# Side chains at the interface of a nanobody and HesB

We start with a nanobody modelled against HesB, an Fe-S cluster assembly protein from Actinomycetes. It sits with CDR2 along a largely hydrophobic surface of the target, while CDR1, CDR3 and part of the framework meet the edges.

The target sequence is: MLVLTQAAAEVVKSVTSAPQLPQAAGLRISSSVAGPEDASSLQVEAVPGPDAEDQVLEAAGARVFVAPQAARYLDDKILDAQVDETGNARFSLGVQEPGEV

The starting nanobody is: EVQLVESGGRLVRTGGSLRLSCAASGSVSSLFAMGWFRQAPGKEREVVALIFLLLGIRFHADFVKGRFTISRDNAKNTVYLQMNSLKPEDTAVYYCAALEPFVEDDYWGQGTQVTVSS

Backbone model:
């Protein structure tokens, strides 16, 4: 299943814990195509709660929902976030290494 | 201090479209999110859509899913709400809001009236 770095979990938590959002809110990762082969078809949005068939991940207070169409592709991925010195942030995906360091 | 000015609210027919805009000025560098809330007469103010400025992540309430879209022009510190397939139930005063982290009070605009006629 998808794994988050600590940096990614902090970014997700900052969005999903906003007091203006419902308590069950999370970051949803979905795909515009069935069976994606790369990240270009993935979409990310904040949502009030998971859909019934979403994979639900919770790590360090961060809630992430993975839509069924994206779940297999993300199963061996690690989600990272980088925040530069100007405060800009972006997500990136890597592949989980054998032996998980 | 942040000031918000909404515009674009007017009377439209059921099924019509409308675009609201909200320009932010002042100390905008500390803002965490911007977006839209609405309040119909006799009802509580409710979130319509937000955009979280750090990553540009968008949130839309379930009742507007597929019909409204929030967007942002970073160069102008302006957010927009594109409203399609309007229904009489969308009639409300729409407020722009700007959110800072760790503060109790958010910034609010004066509101813009949207009226959807049958």

All structures and outcomes here are computed, and none has been tested by experiment. Residues are numbered sequentially along each chain, without an antibody numbering scheme.

In the binder's CDR2, Phe52, Ile57 and Phe59 cover a patch that includes the target's Val15, Leu21 and Ala46, and Arg58 forms a backbone hydrogen bond with that alanine. The binder's Leu54 and Leu55 lie by the strand carrying target Ala89, while its Phe37, Leu99 and Asp106 gather around target Gln20. Each step changes the best design so far and is compared with it.

1. R58E underperforms the starting design in silico. The backbone hydrogen bond from binder Arg58 to target Ala46 is one that glutamate could also make in principle, yet the variant has no reliable placement on the target. Reversing the charge may be responsible, but the contacts do not show how. We keep arginine.

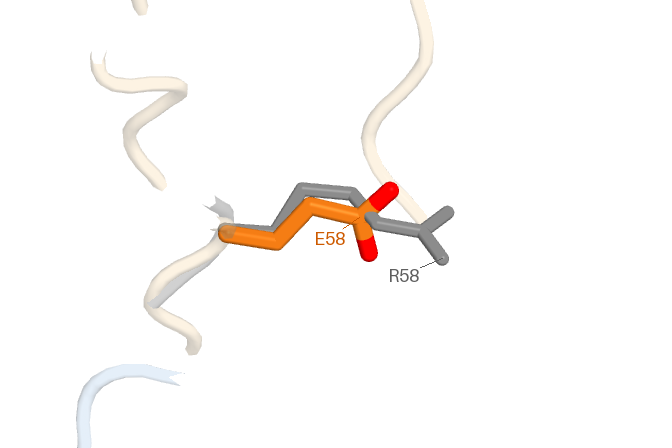
R58E is shown with the old side chain gray and the new one orange; target residues are blue in close-ups, though none is near enough to appear here. Dashes in these pictures mark polar contacts in a single prediction; the text goes by what most predictions agree on, which may be fewer bonds.

2. F52M is predicted to impair binding. The ring of binder Phe52 rests against the target's Val15, Ala18 and Leu21, and with methionine the arrangement of the complex becomes uncertain. Methionine is also hydrophobic, so the patch may need the broad, rigid face of a ring. Phenylalanine stays.

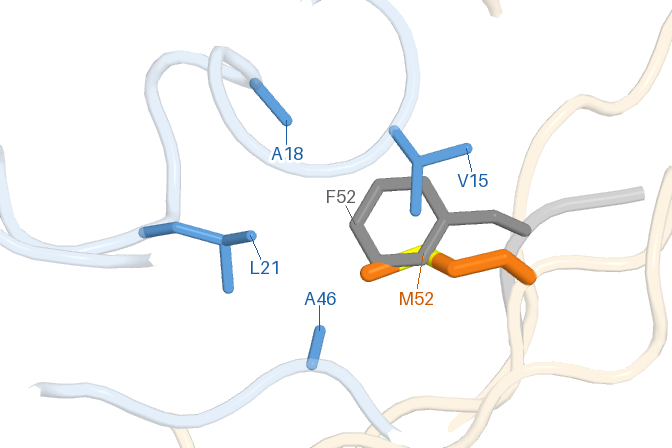
F52M is shown beside target Val15, Ala18, Leu21 and Ala46.

3. With F52Y/R58Y, the modelled interaction gets weaker. No dependable pose remains in which to check the binder's packing at position 52 or its backbone bond at 58. Tyrosine at 52 might push a hydroxyl into nonpolar surroundings, but the substitutions come together and we cannot divide the blame. Neither is kept.

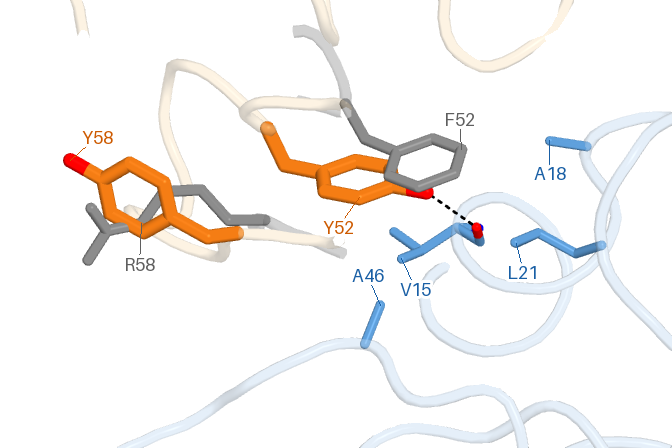
F52Y/R58Y is shown with target Val15, Ala18, Leu21 and Ala46.

4. F59W underperforms by a wide margin in silico. Binder Phe59 nestles among the target's Leu21, Pro22, Ala46, Val47 and Pro48, whereas the tryptophan variant cannot be placed with confidence. Both residues are aromatic, which suggests that the size and shape of the ring matter. The starting design remains the best so far.

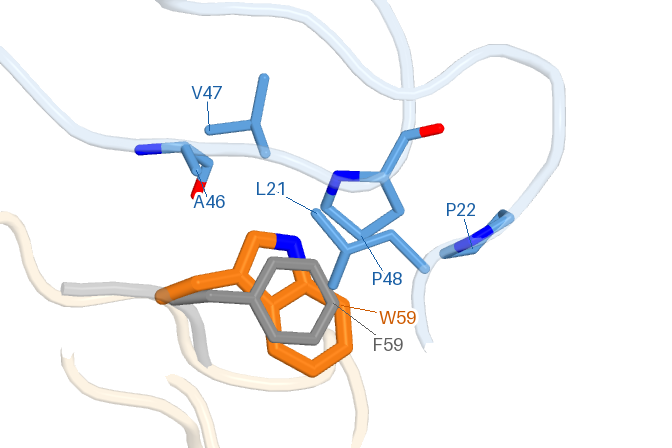
F59W is laid onto the earlier design's pose, among target Leu21, Pro22, Ala46, Val47 and Pro48.

5. L54K is predicted to improve binding greatly. Binder Leu54 simply leans on target Ala89. Lysine hydrogen-bonds to the backbone of target Thr86, lies along Gly87 and Asn88, and pairs its own backbone with that of Ala89. A long, flexible side chain with a polar tip plausibly suits this loop, where backbone groups are available as partners. The gain comes even though binder Leu55 loses contact with target Arg90, and binder Ile57 with target Val15. We carry Lys54 forward.

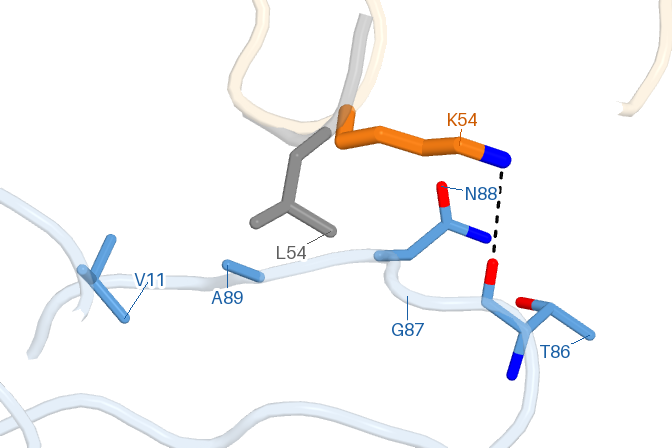
L54K is shown with target Val11, Thr86, Gly87, Asn88 and Ala89.

6. F59W, now made in the Lys54 design, leaves the modelled interaction much weaker. The fit of binder Phe59 between the target's Leu21 and Pro22 on one side and Ala46 to Pro48 on the other again gives way to an uncertain pose. The lysine apparently cannot compensate, and we retain phenylalanine.

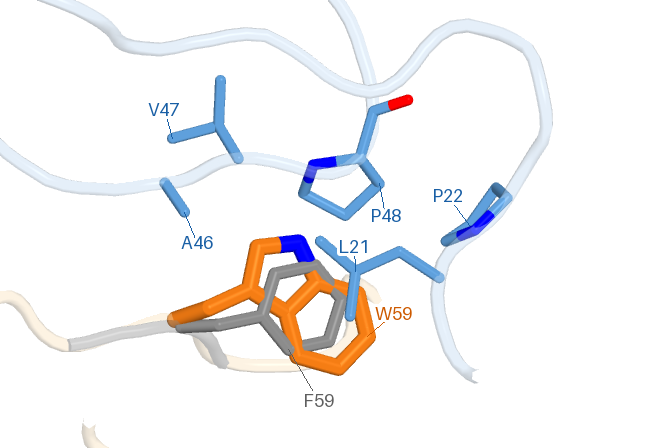
F59W is overlaid on the earlier design's pose, with target Leu21, Pro22, Ala46, Val47 and Pro48.

7. V103A leaves predicted binding about the same. At this position in the binder's CDR3, neither valine nor alanine keeps up a contact with the target, so trimming the side chain probably has little to disturb. Belonging to a CDR does not by itself put a residue in the interface. Valine stays.

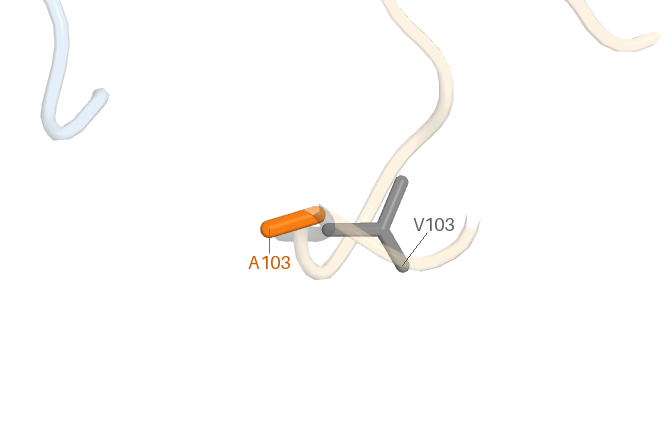
V103A is shown with no target residue near enough to be drawn.

8. F59N is predicted to impair binding severely. The binder gives up the ring that lies against target Leu21, Pro22 and their nonpolar neighbours, and no trustworthy pose emerges. A small polar amide would be expected to cover less of this surface and to pay a price for leaving water. The substitution is dropped.

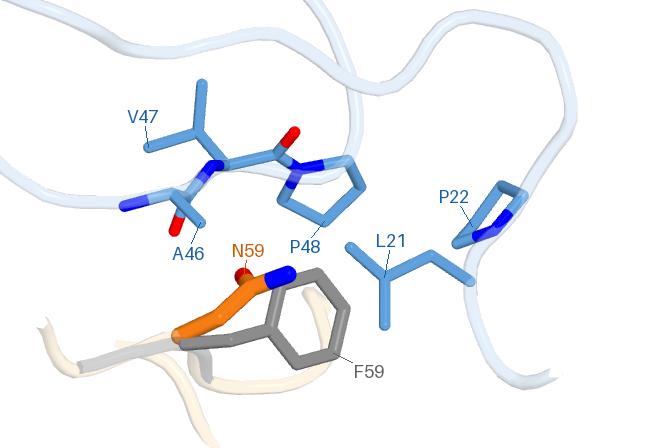
F59N is laid onto the earlier design's pose, beside target Leu21, Pro22, Ala46, Val47 and Pro48.

9. L50T underperforms in silico. Binder Leu50 only grazes target Gln20 and Leu21, and threonine does the same, so the direct contacts explain little. Elsewhere, however, binder Leu99 loses its packing against target Gln20. Leu50 may therefore help to hold neighbouring side chains in position, and it stays.

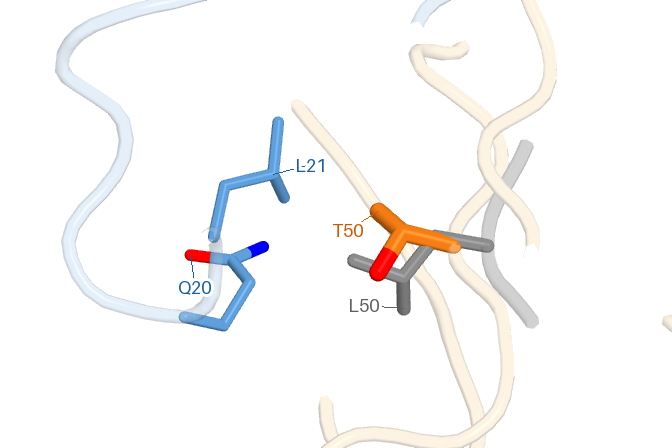
L50T is shown next to target Gln20 and Leu21.

10. Under F32V/F59I, the modelled interaction gets much weaker. In the best design so far, binder Phe32 merely brushes target Ser14, Val15 and Ala18, while binder Phe59 is well seated in its hydrophobic patch. The variant's position on the target is unresolved. Earlier steps make the loss of Phe59 the natural suspect, but this pair does not isolate it. Both substitutions are set aside.

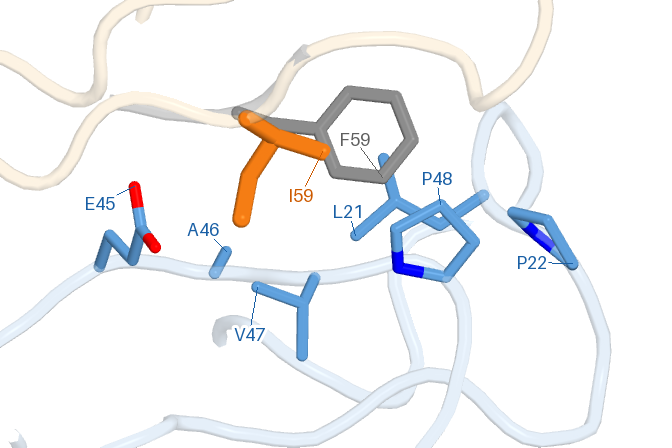
F59I is laid onto the earlier design's pose, with target Leu21, Pro22, Glu45, Ala46, Val47 and Pro48.

11. F32M performs about as well in silico as the best design so far. The light touch of binder Phe32 on target Ser14, Val15 and Ala18 disappears, and methionine makes no lasting contact in its place. That touch seems to contribute little in this design. Compare binder position 52, where the same substitution removes a well-packed ring and is predicted to hurt. We continue with Phe32.

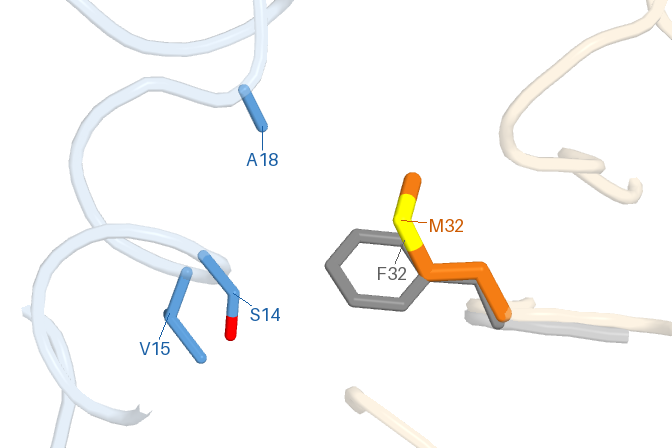
F32M is shown near target Ser14, Val15 and Ala18.

12. A large loss of binding is predicted for F59K. With the binder's ring gone from the patch around target Pro22 and Pro48, the model settles on no convincing complex. Burying a charge among nonpolar side chains is probably costly. Lysine suits the loop facing binder position 54, but this surface has different chemistry, and Phe59 stays.

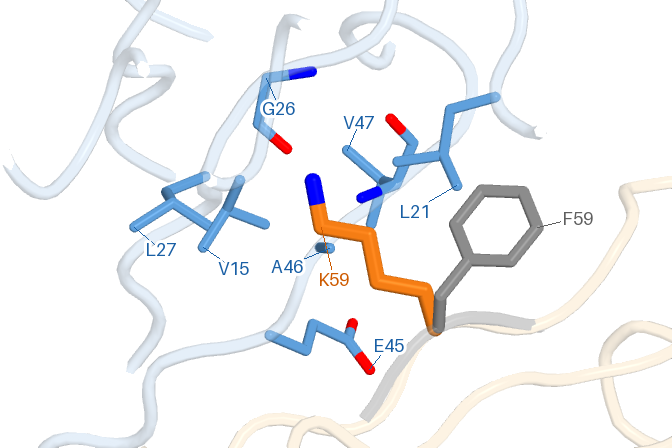
F59K is laid onto the earlier design's pose, with target residues including Val15, Leu21, Leu27, Glu45, Ala46 and Val47.

13. L55V outperforms the best design so far in silico. Binder Leu55 touches target Val11, Ala89 and Phe91, while the shorter valine retains only Ala89, so the contacts do not account for the gain. One possibility is that a beta-branched residue, which tends to favor an extended backbone, steadies the segment next to binder Lys54. Val55 joins Lys54 in the design we carry forward.

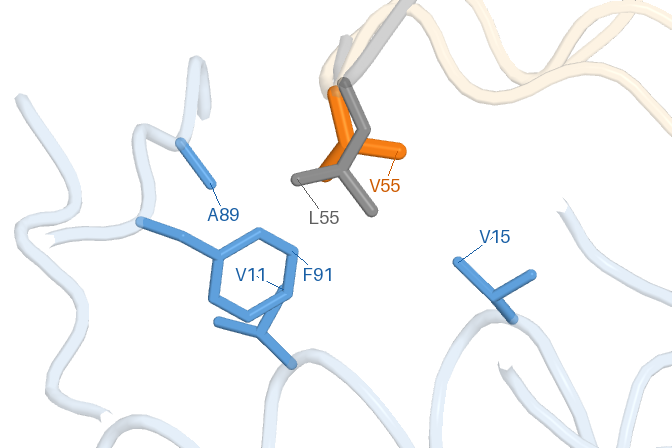
L55V is shown with target Val11, Val15, Ala89 and Phe91.

14. F59W, made with Lys54 and Val55 in place, underperforms heavily in silico. Binder Phe59 still lies against target Leu21, Pro22 and Ala46 to Pro48, and tryptophan again leaves the docking in doubt. The same result in three backgrounds points to a local problem of fit. We keep phenylalanine.

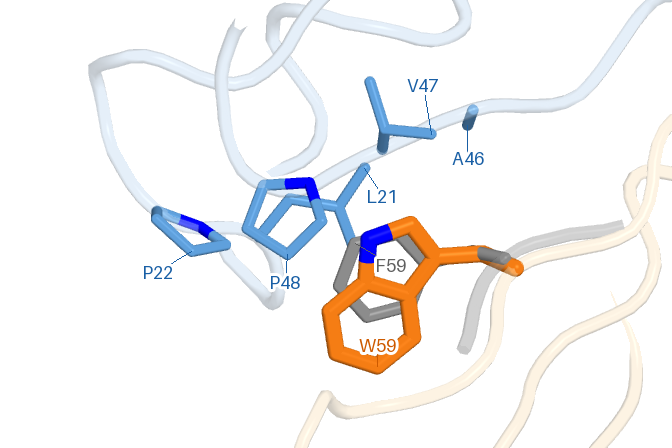
F59W is shown among target Leu21, Pro22, Ala46, Val47 and Pro48.

15. With F32Y, the modelled interaction is essentially unchanged. Binder position 32 trades its glancing contact with target Ser14, Val15 and Ala18 for a hydrogen bond to target Gln20. Such a bond may do little more than replace those that both groups would make with water. Tyrosine is not carried forward.

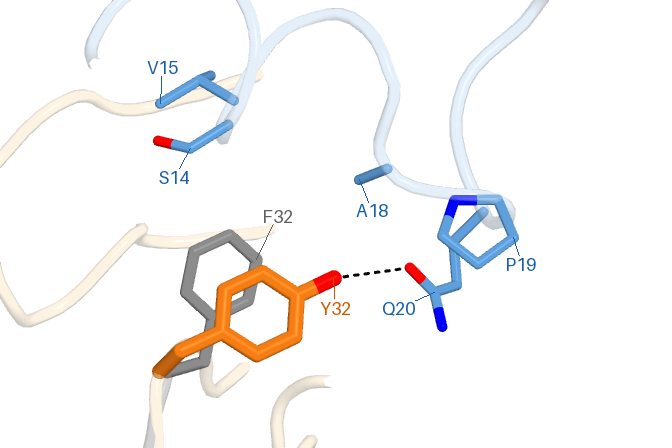
F32Y is shown with target Ser14, Val15, Ala18, Pro19 and Gln20.

16. V55I/D106Y is predicted to improve binding. Binder Ile55, still beta-branched, keeps the contact with target Ala89 and also reaches Phe91. Binder Asp106 by now only skims target Gln20, whereas tyrosine rests on target Pro19 and hydrogen-bonds to its backbone. Aromatic rings often pair well with proline. The surrounding interface shifts too: binder Phe32 settles against target Ser14 and Val15, and the binder's own Val47 meets target Leu21. Meanwhile, binder Phe52 lets go of target Leu21, and binder Leu99 of target Gln20. Either substitution, or both, could supply the gain, and both are kept.

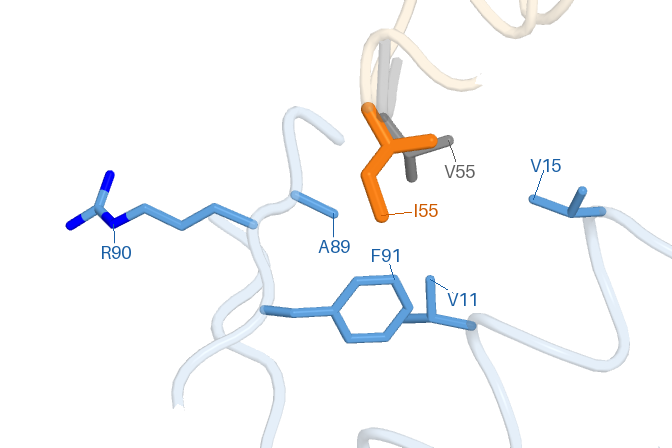
V55I is shown with target Val11, Val15, Ala89, Arg90 and Phe91.

The design from step 16 is the best overall. It differs from the start by L54K/L55I/D106Y, far outperforms it in silico, and has a confidently predicted interface.

Its sequence is: EVQLVESGGRLVRTGGSLRLSCAASGSVSSLFAMGWFRQAPGKEREVVALIFLKIGIRFHADFVKGRFTISRDNAKNTVYLQMNSLKPEDTAVYYCAALEPFVEDYYWGQGTQVTVSS

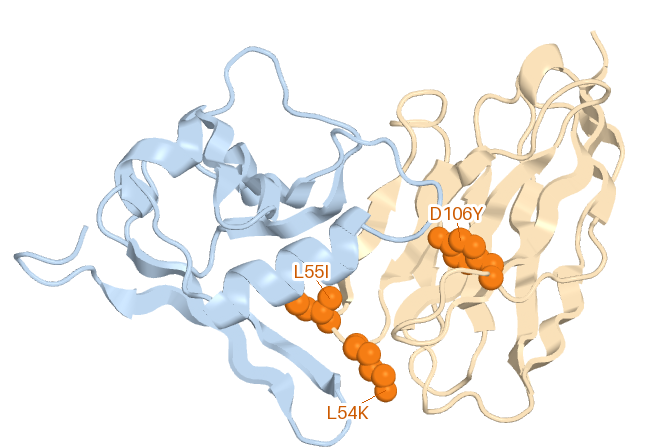
The whole final complex is shown with the target pale blue, the binder pale orange and the side chains that differ from the start as orange spheres.

So what does this target want from a binder? The predictions favor a hydrophobic centre built on CDR2. Binder Phe59 fills the space bounded by target Leu21, Pro22 and Ala46 to Pro48, and binder Phe52 covers target Val15 and Ala18. Binder Ile57, which is never varied, lies on the target's strands. Beside them, the binder does better with arginine than glutamate at 58, where the backbone bonds to target Ala46, and with leucine than threonine at 50.

Around that centre, the clearest predicted gain comes from lysine at binder position 54, reaching the backbone of the target loop at Thr86. A beta-branched hydrophobic residue is favored at binder position 55, and so is Tyr106 against target Pro19, although Ile55 and Tyr106 are supported only as a pair. The binder has more freedom at 32, which tolerates methionine or tyrosine, and at 103, which tolerates alanine.

The predictions argue against a flexible replacement for the binder's ring at 52, a small polar residue at 50 and a negative charge at 58. Above all, they favor keeping phenylalanine at 59, where bulkier, polar and charged replacements all greatly weaken the modelled interaction.